The starting design was a 67-residue minibinder with four helices, modelled against a mostly helical surface of its target, a STAS domain-containing protein from Gammaproteobacteria.

Target sequence: MRPGQILVADHAGVFVIKMVGDVRLTLCISFDQFIDDMFARENFSGVLFDLSDAEAIDSTTLGLMAKISILGEERVSARPVILSTNSSINRILDTMGFADIFTIVGELDKPVEATQPLAPEITDNDEQIKHKVIEAHRVLMGLNRENQETFTDLVNMLEGDQ

Starting binder sequence: SRRAYRRRVLRSLLDFYEEIRRMIDHDPALLRRIFGRETAARLASPGGRRALARFMRKAQAQIAANA

Here is the predicted structure of the unmutated complex.
């Protein structure tokens, strides 16, 4: 199992986010900080997710991707693009309802590069991490009823509802 | 198929529950870092462990039902 990485690049306001290997919860802090920084840029014009080297993507990371789509469409008129070439990843994206908020493609006309890894760890407030996990899952729950039914117990457990 | 897709979503949920349980048993410092002291203590309590086990069994049963 390859350790997970998130690699980023800014191509004149089009942000490329590449996910490699087994992207896990411990990257969610760095990724969420990147989301904040990206949307603070005045030149923001779009997002491309490159999942072609992803082996697994956990539900918190999927929720943060959905957050990017929702916030990004508020800023620009174009729907973000996902490049996904793995049938297992494609099925998770479809089942989560991502086709409603992303344009999902199996190939690109031109290769895109993302070479700057996100910092693997940031010293953060523990409550901030919990809030990001809950927020990510609430975003997924808002996409459709099946997601709401799937993740309600988890969110209630984390918030203290048994 | 639709059932195959359902299984993958439930597997993702089950993997997340399993990660929480591993942290409770083997890495309580990480559990506290991710969820905070109060939430981590609640998750690790007998009641929290019972709830987690119940939710894991529910997810496992739903995976089997969609096999």
């Amino acid at each position: 199992m390859r350790p997970g990485q998130i690699l980023v690049a800014d191509h004149a306001g089009v942000f490329v986010i590449k996910m490699v290997g087994d992207v896990r919860l411990t990257l969610c802090i760095s990724f969420d900080q990147f989301i904040d920084d990206m949307f603070a840029r005045e030149n923001f014009s779009g997002v491309l997710f490159d999942l072609s080297d992803a082996e697994a993507i956990d539900s918190t990371t999927l929720g943060l991707m959905a957050k990017i789509s929702i916030l990004g469409e508020e800023r620009v008129s174009a729907r973000p693009v996902i490049l996904s070439t793995n049938s297992s990843i494609n099925r998770i994206l479809d089942t989560m309802g991502f086709a409603d908020i992303f344009t999902i493609v199996g190939e690109l006309d031109k290769p895109v590069e993302a070479t700057q890894p996100l910092a693997p760890e940031i010293t953060d407030n523990d409550e901030q991490i919990k809030h990001k996990v809950i927020e990510a899952h609430r975003v997924l729950m808002g996409l459709n009823r099946e997601n709401q039914e799937t993740f309600t117990d988890l969110v209630n457990m984390l918030e203290g509802d048994q | 198929s639709r059932r195959a897709y359902r299984r993958r979503v439930l597997r993702s949920l089950l993997d997340f529950y399993e990660e929480i349980r591993r942290m409770i048993d083997h890495d309580p410092a990480l559990l506290r870092r991710i969820f905070g002291r109060e939430t981590a203590a609640r998750l690790a309590s007998p009641g929290g462990r019972r709830a987690l086990a119940r939710f894991m069994r529910k997810a496992q049963a739903q995976i089997a039902a969609n096999a």

All structures and effects on binding described here were computed, and none was measured in a laboratory.

The binder's first helix laid Y5, V9, L13, F16 and Y17 across a surface that included target L25, T95, F151 and L154, flanked by salt bridges to target E146 and R24. Binder I34 and F35 in the second helix and T39 in the third gathered around target K130. Binder Y17, L43, L52 and F55 surrounded target M157, and binder K58 paired with target D153. Every substitution was made in the binder, on the running best, which was initially this design.

The first variant combined S12N and F16Y and was predicted to destabilize the complex. Binder S12 had only grazed target S59, whereas F16 had rested against target L25, H137 and L154. An added hydroxyl may be costly in that largely nonpolar setting, but the variant could not be placed reliably, and neither substitution was tested alone.

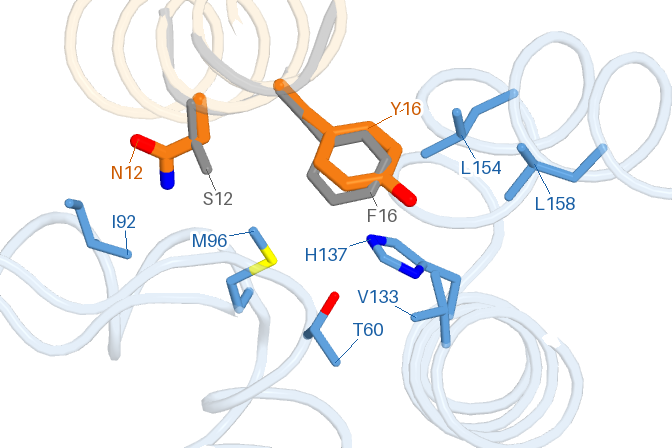
F16Y and S12N superimposed on the earlier pose near target T60, H137 and L154, with old side chains gray, new ones orange and target residues blue. Each close-up shows one of several predicted models, with close polar atoms joined by dashes; the text goes by what most predictions agree on, which may be fewer bonds.

R8A with I34E was predicted to be tolerated, without improving on the running best. Alanine removed a positive charge beside target R91 but also most of the packing there. Glutamate kept the contact with target I129 and the backbone hydrogen bond with target K130, while losing target L25; binder F16 also lost target H137. Gains and losses may have cancelled.

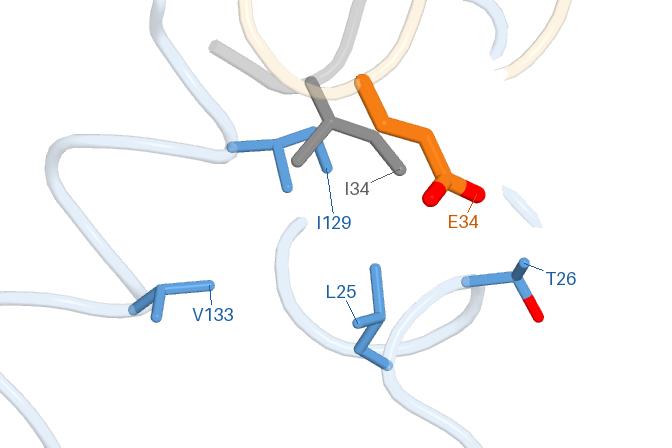
I34E beside target L25, T26, I129 and V133.

R54L was expected to leave affinity about the same and was not kept. Neither side chain at this fourth-helix position made steady contact with the target. A salt bridge appeared elsewhere, between binder R37 and target D126, without evident benefit.

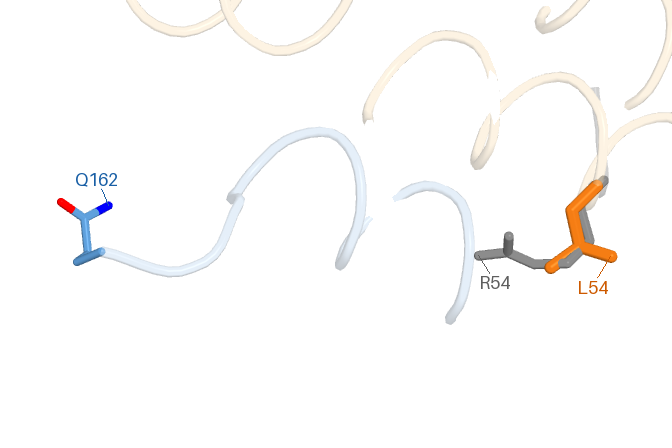
R54L shown with target Q162.

L43Y, in the third helix, was predicted to be damaging. Leucine had packed against target M157, and the larger, more polar tyrosine may not have fitted among the side chains sharing that methionine. No dependable pose emerged to confirm this.

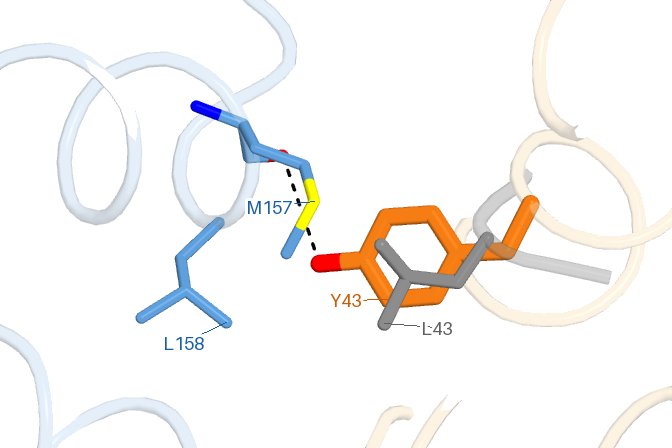
L43Y with target M157 and L158.

The L52M variant was expected to reduce affinity. Binder L52 had met target M157 from the fourth helix. Methionine is also hydrophobic, so leucine's branched, less flexible shape may have mattered, although the new contacts remained uncertain.

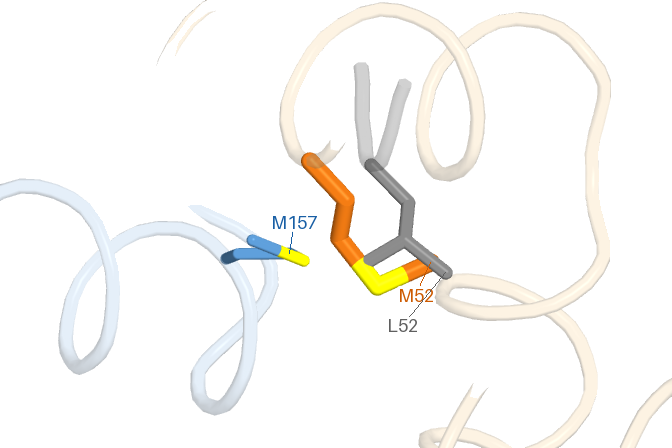
L52M alongside target M157.

G36E was predicted to destabilize the complex. This glycine, in the loop between the second and third helices, had lightly brushed target D126. The variant's placement was unresolved, but glutamate could have repelled that aspartate or strained a turn suited to glycine.

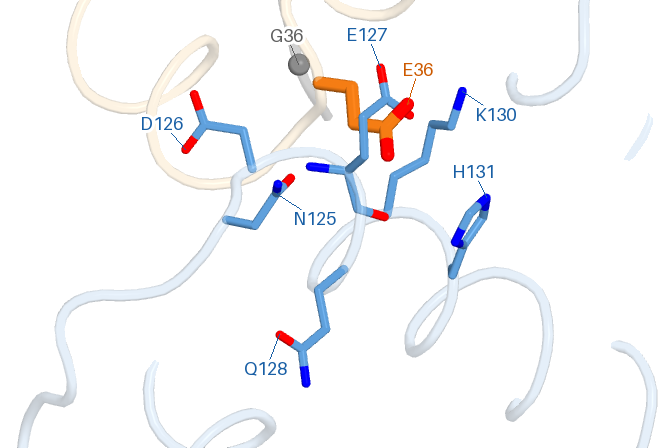
G36E overlaid on the earlier pose, near target D126, E127 and K130.

Pairing I34E with T39I was predicted to be damaging. Binder I34 and T39 had both hydrogen-bonded with target K130, and the variant had no convincing bound arrangement. Since I34E had been tolerated alongside R8A, loss of the threonine hydroxyl is a plausible cause, though it was not isolated.

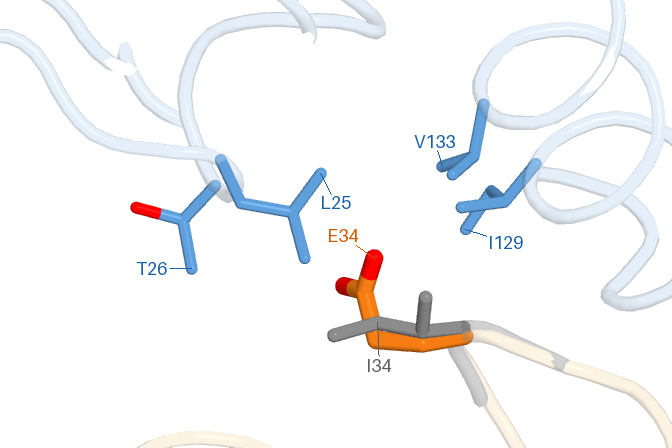
I34E on the earlier pose, with target L25, I129 and V133.

A51R was expected to enhance affinity, and this variant became the running best. Alanine had made no lasting target contact from the fourth helix. The much longer arginine lay against target M157 and hydrogen-bonded to the backbone of target D161, probably helping by extending the interface. Binder R37 also gained a backbone hydrogen bond to target D126.

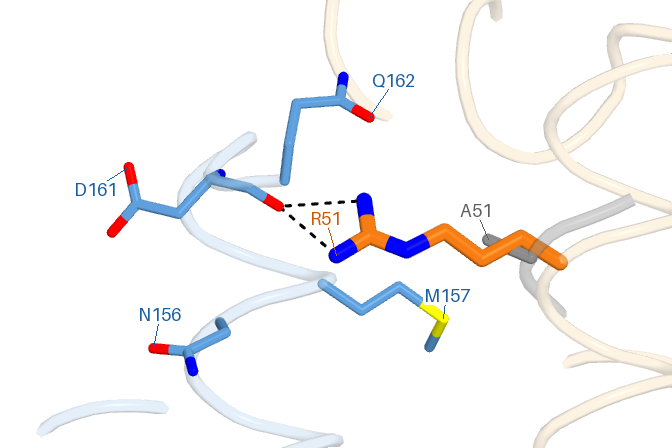
A51R among target N156, M157, D161 and Q162.

With R51 carried forward, R42I was predicted to destabilize the complex. From the third helix, binder R42 had donated hydrogen bonds to the backbone of target M157 and L158. An isoleucine side chain cannot do this, a likely explanation even though the variant's geometry was unclear.

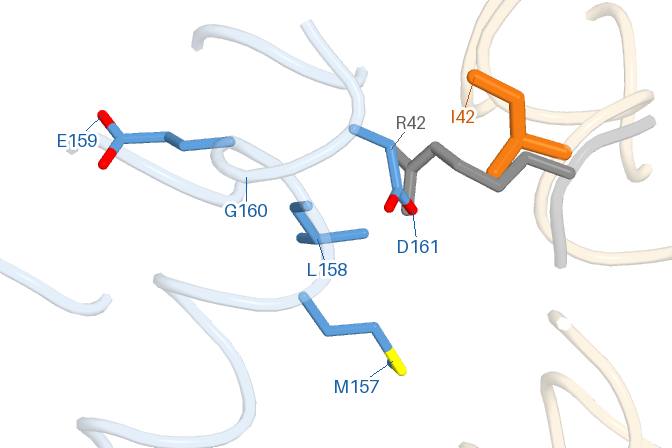
R42I near target M157, L158 and G160.

Together, Y5F and L52Q were expected to reduce affinity. In the running best, binder Y5 touched target T95 and E146 and hydrogen-bonded to the backbone of T95. Phenylalanine removed the hydroxyl, while glutamine put a polar group where leucine had met target M157. Without a trustworthy pose or separate tests, either could have been responsible.

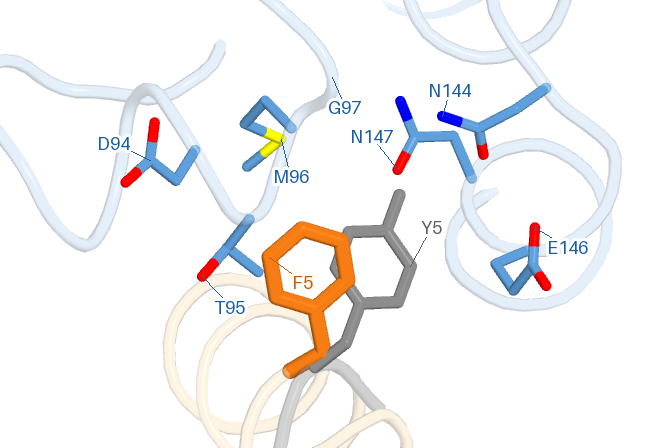
Y5F with target T95, M96 and E146.

A variant carrying Y5L and R42L was predicted to be damaging. Both original side chains had hydrogen-bonded to the target backbone, which leucine side chains cannot do. The result agreed with R42I, but the new contacts were undetermined and the share due to Y5L unknown.

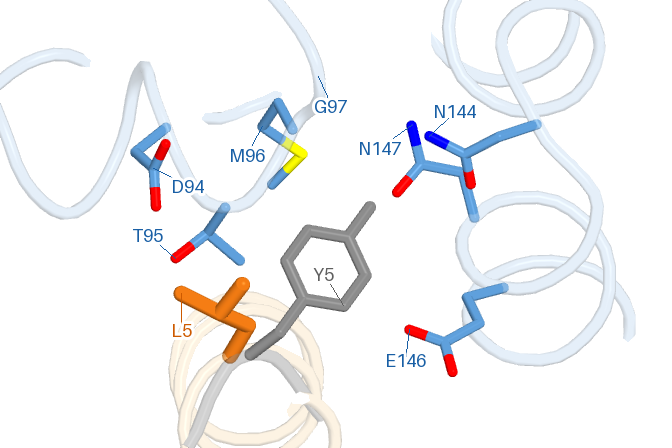
Y5L superimposed on the earlier pose, near target T95, M96 and E146.

For F16R, the prediction was a less stable complex. The phenyl ring had nestled among target L25, V133, H137 and L154. Arginine gave no well-defined pose, and burying its charge in that mostly hydrophobic patch would probably be unfavorable.

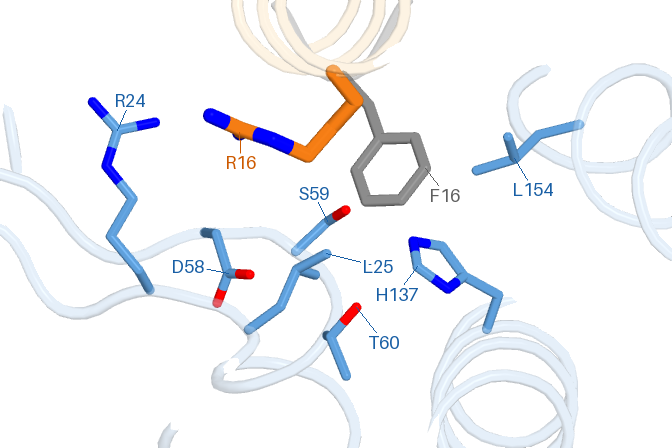
F16R amid target R24, L25, H137 and L154.

F35K with R51E was expected to reduce affinity sharply. Binder F35 had leaned on target K130 and L158, and R51 had bonded to the backbone of target D161. Lysine may have repelled target K130, and glutamate could not donate arginine's hydrogen bond. The variant could not be positioned with confidence, and the two effects were not separated.

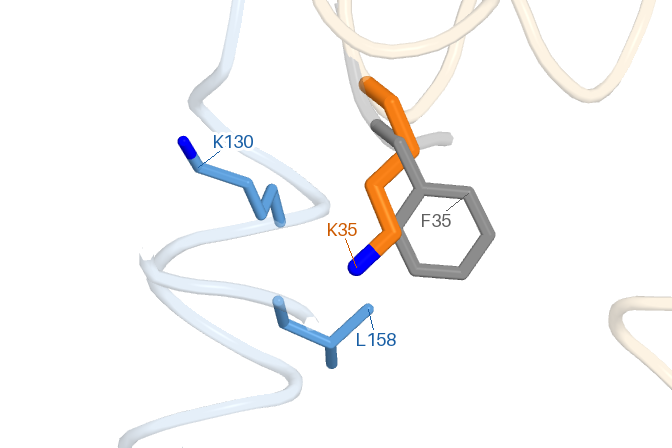
F35K overlaid on the earlier pose, beside target K130 and L158.

The combination of F35Y and L52W was predicted to destabilize the complex. Both substitutions enlarged side chains already in contact, the first with target K130 and L158 and the second with target M157. Crowding was possible at either site, though no reliable structure showed it.

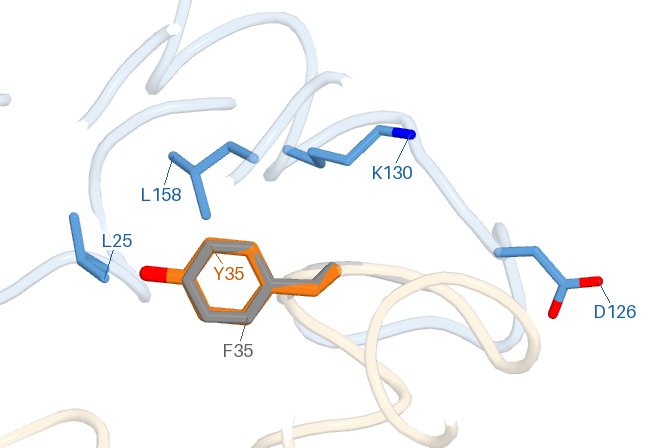
F35Y with target L25, D126, K130 and L158.

Y5G was predicted to be strongly advantageous and gave the new running best. Glycine gave up tyrosine's hydrogen bond and packing, only skimming target R91 and T95. Binder V9 lost target T150, and binder R37 lost its bond to target D126. However, binder R8 now packed against target S88 and I92 and hydrogen-bonded to S88. Removing the bulky ring may have let the first helix settle more favorably, despite glycine's usual cost in a helix. A side chain can make reasonable contacts while hindering those of its neighbors.

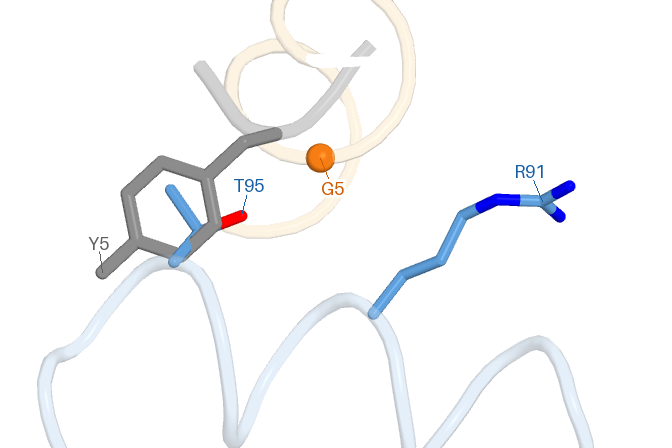
Y5G near target R91 and T95, with the earlier binder superimposed on the variant's pose.

Next, G5Y together with I34E was predicted to destabilize the complex greatly. Tyrosine returned to a position beside target R91 and T95, while glutamate replaced the isoleucine that had touched target L25 and I129. The resulting contacts were uncertain. Given the effect of Y5G alone, the restored ring was the likelier cause, although I34E may have contributed.

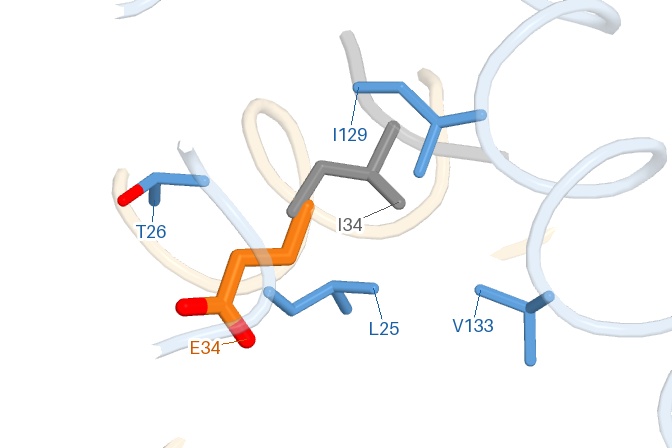
I34E shown with target L25, T26, I129 and V133.

R8L with S12L was expected to enhance affinity, and both were kept. Binder L8 retained the packing against target S88, R91 and I92, giving up the hydrogen bond to S88 but removing a like charge near R91. Binder L12 reached target I92, whereas serine had scarcely met target D58 and S59. Less repulsion and more hydrophobic contact could both have helped, so the credit belongs to the pair.

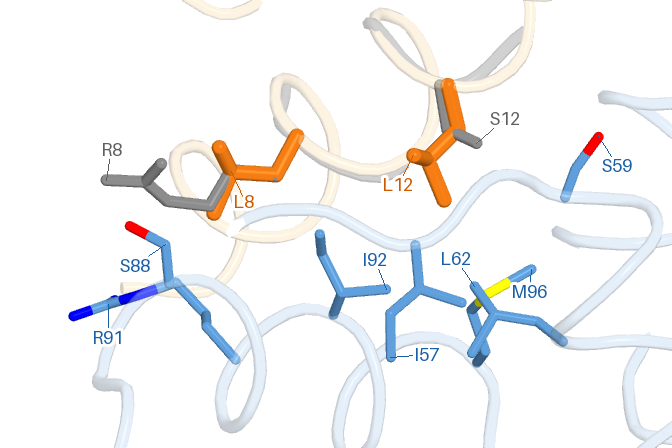
R8L and S12L with target S59, S88, R91 and I92.

That variant, carrying Y5G, R8L, S12L and A51R, was the best overall. Its interface was modelled confidently, and it was predicted to form a far more stable complex than the starting design.

Final binder sequence: SRRAGRRLVLRLLLDFYEEIRRMIDHDPALLRRIFGRETAARLASPGGRRRLARFMRKAQAQIAANA

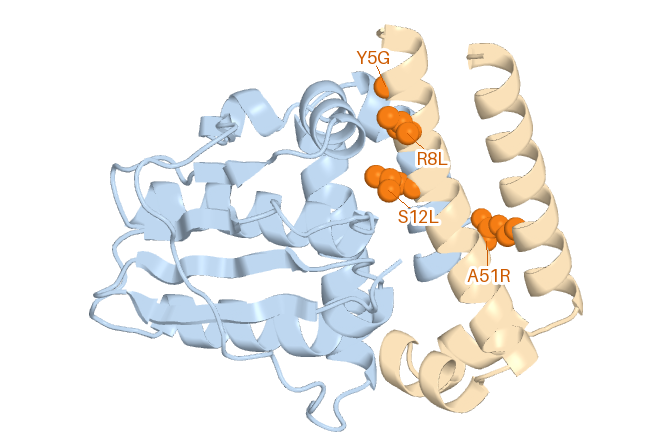
The whole final complex, with the target pale blue, the binder pale orange and side chains that differ from the start as orange spheres.

For this target, the predictions favored a hydrophobic face on the binder's first helix: L8 and L12 against target I92, V9 and L13 against target F151, and F16 in the patch around target L25 and L154. At binder position 5, they strongly preferred glycine to tyrosine. Around target M157, they favored leucines at binder positions 43 and 52, accompanied by Y17 and F55, which were never varied. Nearby, arginines at binder positions 42 and 51 supplied hydrogen bonds to the target backbone. Binder F35 and T39 appeared worth keeping beside target K130, although that evidence came only from paired substitutions.

The predictions argued against charge at binder position 16, glutamate in place of the loop glycine at 36, an aliphatic replacement for R42, and bulkier or differently shaped side chains at 43 and 52. More tentatively, they favored meeting target R91 with a nonpolar side chain rather than another positive charge.